Biochemist: The target is a toxin from Flavobacteriaceae: MAFYELSEQAEIDIAELYQYGIETFGLSQAQIYLIRLHEQFENLTENPEIGRDASIFSPDLLRYSYKTHAIFFKKSSNGILIVRVLGQKMDFKNKF

The starting nanobody, numbered sequentially along its chain, is: QVQLQESGGGLVQPGGSLRLSCAASGLSISSYQASWYRQAPGKERELVATTKRSGLFSQYADSVKGRFTISRDNAKNTVSLQMNSLKPEDTAVYYCNLNRHSDYGYEDYWGQGTQVTVSS

How does it sit?

Structural biologist: Its CDR2 residues Leu56 and Phe57 lie against the toxin's helices, while Gln33, Lys52 and Gln59 hydrogen-bond to the backbone of the toxin's N-terminal strand. CDR3 meets the toxin around Glu5 and Glu8. All the structures and binding effects here are computed, and none has been tested experimentally.

Biochemist: True or false: K52R with L56Y would cost the nanobody some binding.

Structural biologist: True, a large loss is predicted. In CDR2, Lys52 fits against the toxin's Tyr4 and Leu6, and Leu56 against its Tyr18 and Leu34. Both replacements are bulkier, so crowding is possible, but the mutant has no reliable pose to inspect.

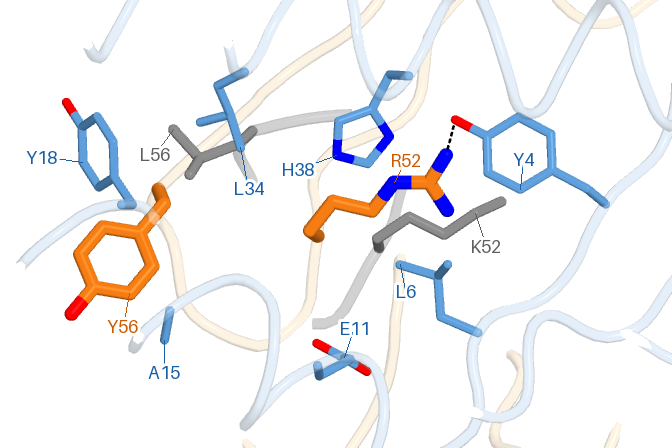
K52R and L56Y near toxin Tyr4, Leu6, Tyr18 and Leu34, with old side chains gray, new ones orange and toxin residues blue. Only one of the repeated predictions is pictured each time, with dashes for its possible hydrogen bonds; only those that persist from model to model count as bonds in the text.

Biochemist: Can I order F57M with H101I without worrying about losing binding?

Structural biologist: No, binding is expected to drop. CDR2's Phe57 nestles among the toxin's Tyr4, Leu6, Ile14, Leu34, His38 and Phe41, and CDR3's His101 hydrogen-bonds to its Glu5. Methionine lacks the ring and isoleucine the polar atoms. Either could matter, and the new arrangement is uncertain.

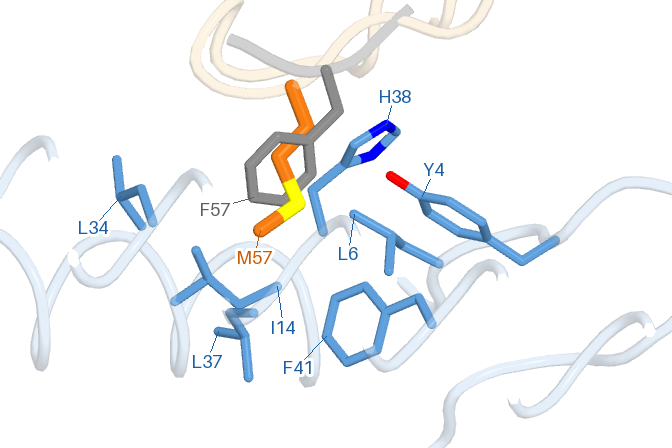
F57M among toxin Leu6, Ile14, Leu34 and Phe41.

Biochemist: Does Q33V with N99V bind less or more avidly than the current lead?

Structural biologist: Much less avidly, by prediction. CDR1's Gln33 hydrogen-bonds to the backbone of toxin Leu6, and CDR3's Asn99 grazes toxin Glu5. Valine's side chain cannot hydrogen-bond, which may explain it, though no trustworthy pose emerges.

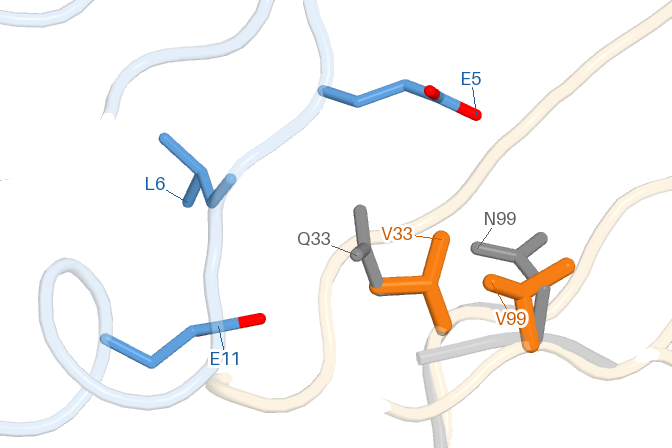
Q33V and N99V laid onto the earlier design's pose, near toxin Glu5 and Leu6.

Biochemist: What's the likely effect of F57W with H101D?

Structural biologist: A large computed loss. Tryptophan may be too big for Phe57's pocket, and aspartate puts negative charge where His101 meets the toxin's Glu5 and Glu8. Both are inferences, as the placement is unresolved.

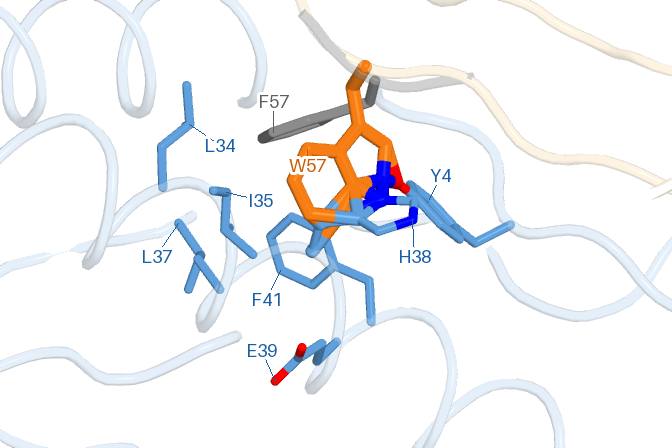
F57W near toxin Tyr4, Leu34, His38 and Phe41.

Biochemist: Is S54K with F57M deleterious to binding?

Structural biologist: Yes, strongly so in the prediction, with no dependable pose. CDR2's Ser54 only brushes toxin Glu11. Lysine might pair with that acid, but any benefit fails to show in a mutant that also loses Phe57's ring.

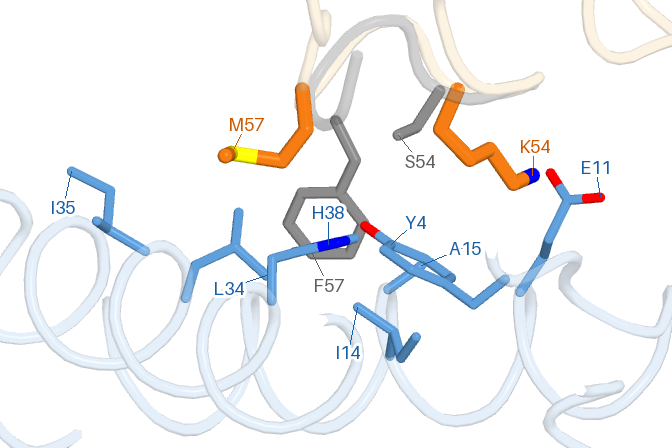
S54K and F57M near toxin Glu11, Ile14 and Leu34.

Biochemist: True or false: Q33R with S58T would weaken binding.

Structural biologist: True, the expected loss is large. Arginine may be too long to reproduce Gln33's bond to the toxin backbone, while CDR2's Ser58 has just a glancing contact with toxin His38. The model cannot place this mutant convincingly, so the cause stays open.

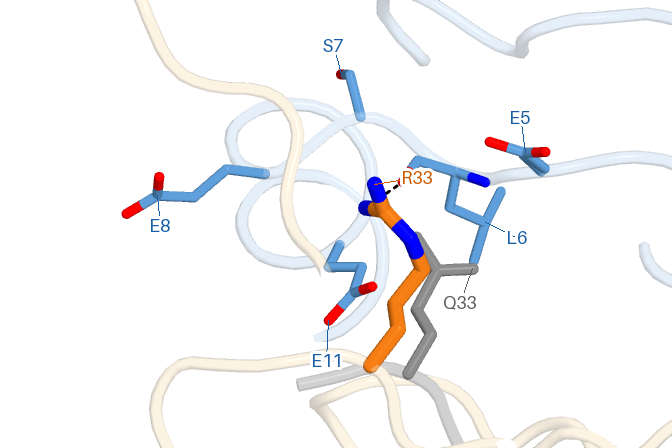
Q33R near toxin Glu5, Leu6 and Glu8.

Biochemist: Could I order R53N with Q59L and keep the binding?

Structural biologist: No, it is predicted to fall sharply. In CDR2, Arg53 forms a salt bridge with toxin Glu8, and Gln59 bonds to the backbone of toxin Tyr4. Asparagine has no charge and leucine no amide, but without a credible pose I can't apportion the loss.

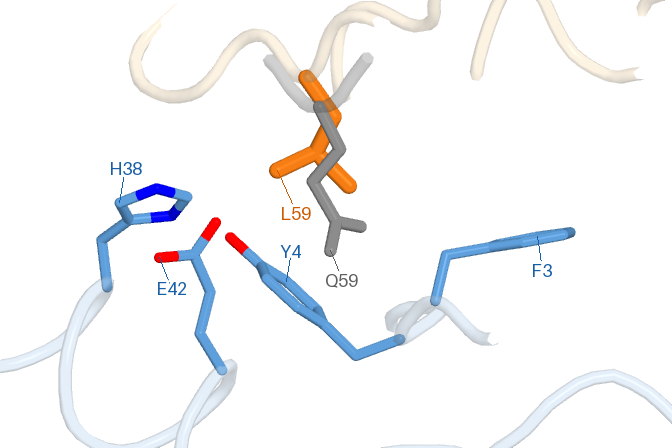
Q59L near toxin Phe3 and Tyr4.

Biochemist: Would Y104D bind less or more avidly?

Structural biologist: More avidly, the model says, so it becomes the current lead. Neither tyrosine nor aspartate at this CDR3 position makes lasting contact with the toxin, so contacts don't explain the gain.

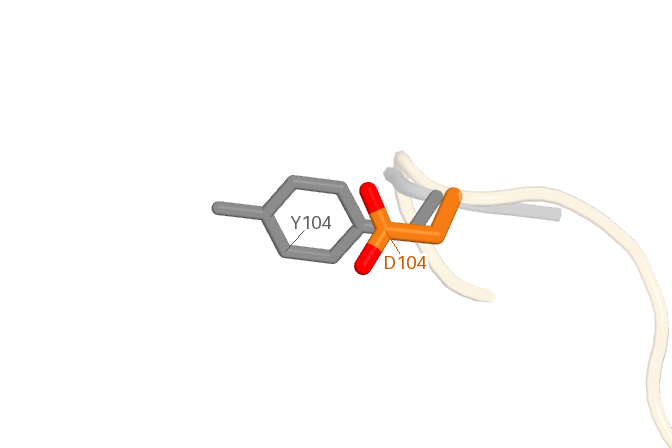
Y104D, with no toxin residue close enough to be drawn.

Biochemist: What should I expect from Q59I?

Structural biologist: A loss in modeled binding. Isoleucine still rests on the toxin's Phe3 and Tyr4, but Gln59's hydrogen bond to the Tyr4 backbone is gone. As a lone mutation, it suggests that packing cannot replace that bond.

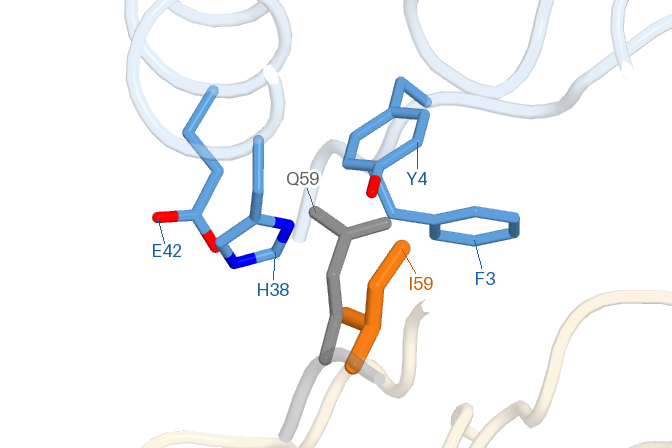
Q59I beside toxin Phe3 and Tyr4.

Biochemist: Is K52S with R53I harmful?

Structural biologist: No, it is predicted to be highly advantageous, and both mutations join the current lead. Ser52 gives up lysine's bond to toxin Tyr4 and only skims Leu6 and Glu11. Ile53 loses the salt bridge to toxin Glu8 but keeps the packing and backbone hydrogen bond with Glu11. The nanobody's framework Leu47 picks up toxin Met1, while its Leu56 loses Tyr18. Shedding long, charged side chains may let CDR2 settle better, though neither mutation can take sole credit.

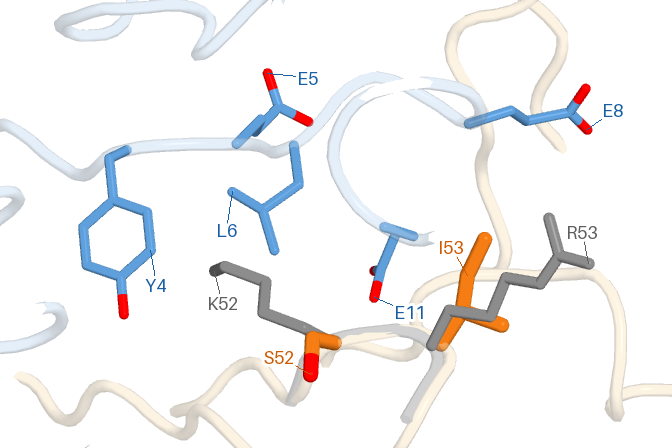
K52S and R53I near toxin Tyr4, Leu6, Glu8 and Glu11.

Biochemist: True or false: adding I53Q and N99K would cost some binding.

Structural biologist: False; it gains in the prediction, and this pair is carried forward too. Gln53 holds toxin Glu11 as isoleucine did, while Lys99 turns asparagine's faint contact with toxin Glu5 into a salt bridge. The nanobody's Gln33 now leans on Glu5 and its Leu56 regains Tyr18, though its Phe57 leaves Tyr4 and its Arg100 stops pairing with Glu8. The new charge pair is a plausible cause, but isn't isolated.

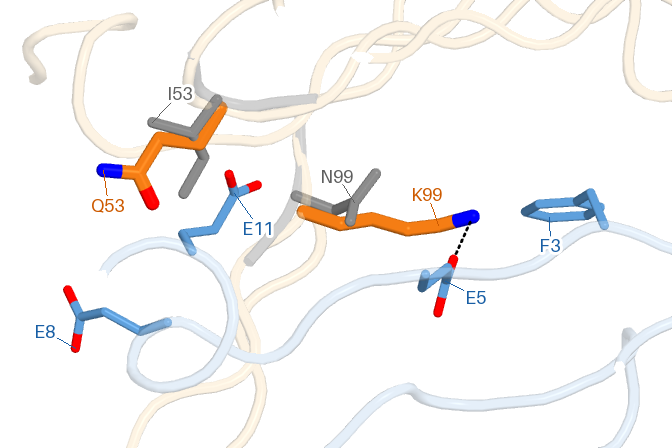
I53Q and N99K near toxin Glu5, Glu8 and Glu11.

Biochemist: Is L56F safe to order?

Structural biologist: Yes, binding is expected to hold steady, and the current lead keeps leucine. Phenylalanine retains the toxin's Tyr18 and Leu34 and reaches Ile14, and the nanobody's Arg100 pairs with Glu8 again. This hydrophobic patch seems to accept a ring without rewarding it.

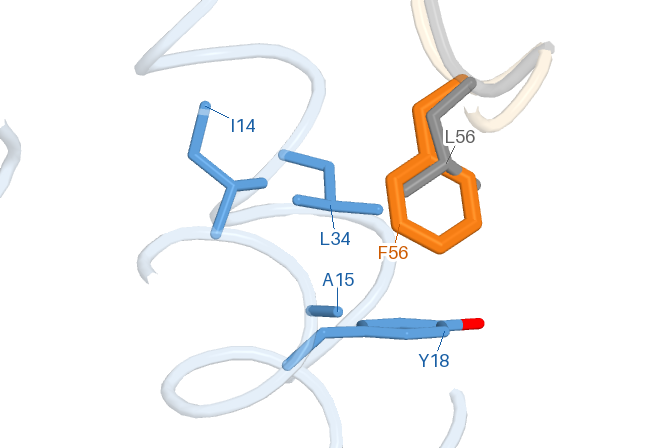
L56F against toxin Ile14, Tyr18 and Leu34.

Biochemist: Does S52M with R100T bind less or more avidly than the current lead?

Structural biologist: Far less avidly, as modeled. Methionine presses on the toxin's Leu6, Glu11 and Ile14, where serine made little contact, but the nanobody's Phe57 loses Leu6 and its Leu47 loses Met1. In CDR3, Thr100 drops arginine's light touch on toxin Glu8. Methionine may be displacing a more useful neighbor, though threonine could contribute.

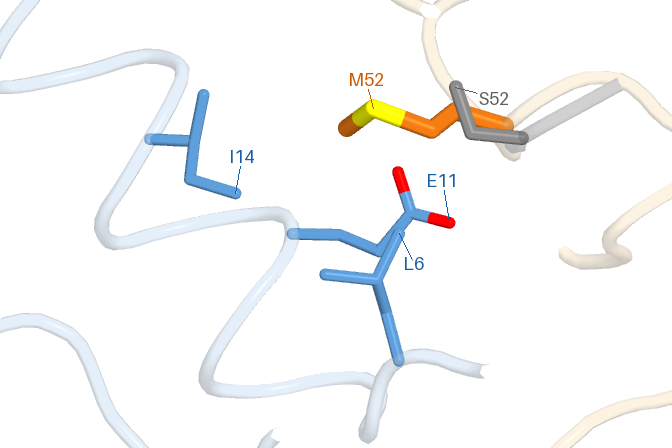
S52M near toxin Leu6, Glu11 and Ile14.

Biochemist: What's the likely effect of S52T with Q59E?

Structural biologist: The predicted effect is weaker binding. Thr52 sits more firmly on toxin Leu6. Glu59 preserves glutamine's contacts but brings negative charge near toxin Glu42. The nanobody's Gln53 trades its bond with Glu11 for one with the Leu6 backbone, and its Leu56 comes off Tyr18 and Leu34. Repulsion, a shifted loop or both could be responsible.

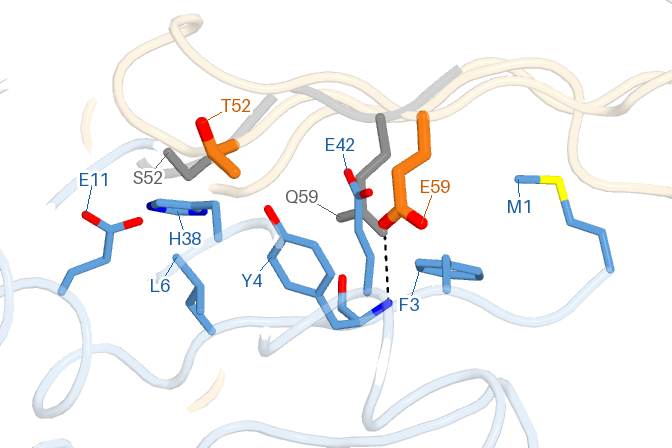
S52T and Q59E near toxin Tyr4, Leu6 and Glu42.

Biochemist: Is S52Y with F57W deleterious?

Structural biologist: Yes, severely, according to the model. Tyr52 reaches the toxin's Tyr4 and Leu6 much as the original lysine did. Trp57 hydrogen-bonds to toxin Tyr4 and lies on Ile35 and His38, abandoning phenylalanine's contacts with Leu6, Ile14, Leu34 and Phe41. The nanobody's Gln59 also loses its backbone bond. Two enlarged side chains apparently don't fit here together.

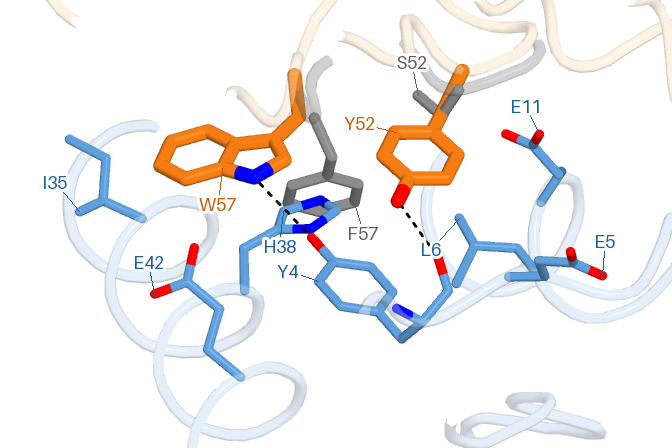
S52Y and F57W near toxin Tyr4, Leu6, Ile35 and His38.

Biochemist: True or false: S102R would cost binding.

Structural biologist: False; predicted binding is retained, and the current lead stands. CDR3's Ser102 lies against toxin Glu8, whereas arginine hardly reaches it, and the nanobody's Arg100 makes the salt bridge instead. A positive charge near an acid doesn't guarantee a gain.

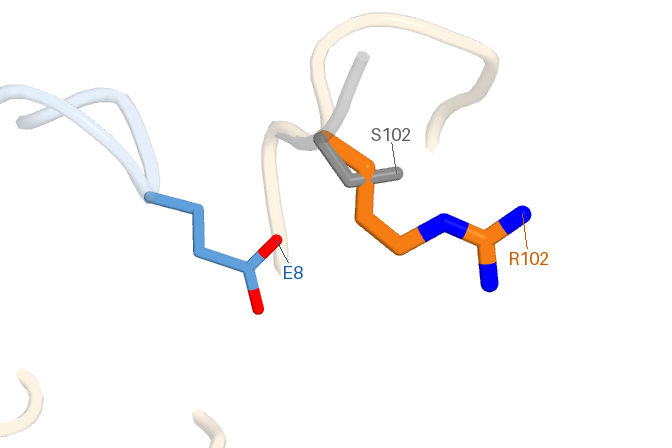
S102R beside toxin Glu8.

Biochemist: Which design comes out best overall?

Structural biologist: The one carrying K52S, R53Q, N99K and Y104D, with a confidently modeled interface and far better predicted binding than the start: QVQLQESGGGLVQPGGSLRLSCAASGLSISSYQASWYRQAPGKERELVATTSQSGLFSQYADSVKGRFTISRDNAKNTVSLQMNSLKPEDTAVYYCNLKRHSDDGYEDYWGQGTQVTVSS

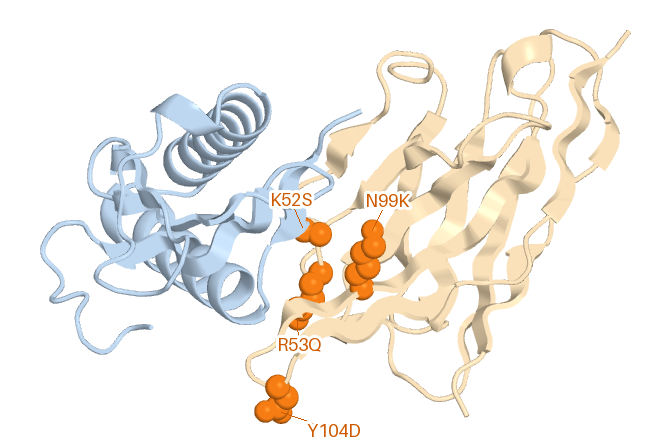
The final complex, with the toxin pale blue, the nanobody pale orange and side chains that differ from the start as orange spheres.

Biochemist: So what does this toxin want from a binder?

Structural biologist: The predictions favor hydrophobic contact with its helices and polar partners along its N-terminal strand. On the nanobody, that means Phe57 in the pocket lined by toxin Leu6, Ile14, Leu34, His38 and Phe41, leucine or phenylalanine at 56, and Leu47 over toxin Met1 and Phe3. Gln59 bonds to the toxin's Tyr4 backbone, while Gln33, Lys99 and His101 gather around its Glu5.

They also favor a small serine at nanobody position 52, an uncharged glutamine at 53 against toxin Glu11, and aspartate at 104, for reasons unknown. Extra salt bridges to toxin Glu8 appear dispensable. They argue against bulk at 52, losing the amide at 59, and replacing Gln33, Phe57 or His101, although apart from Q59I those warnings all rest on paired mutations.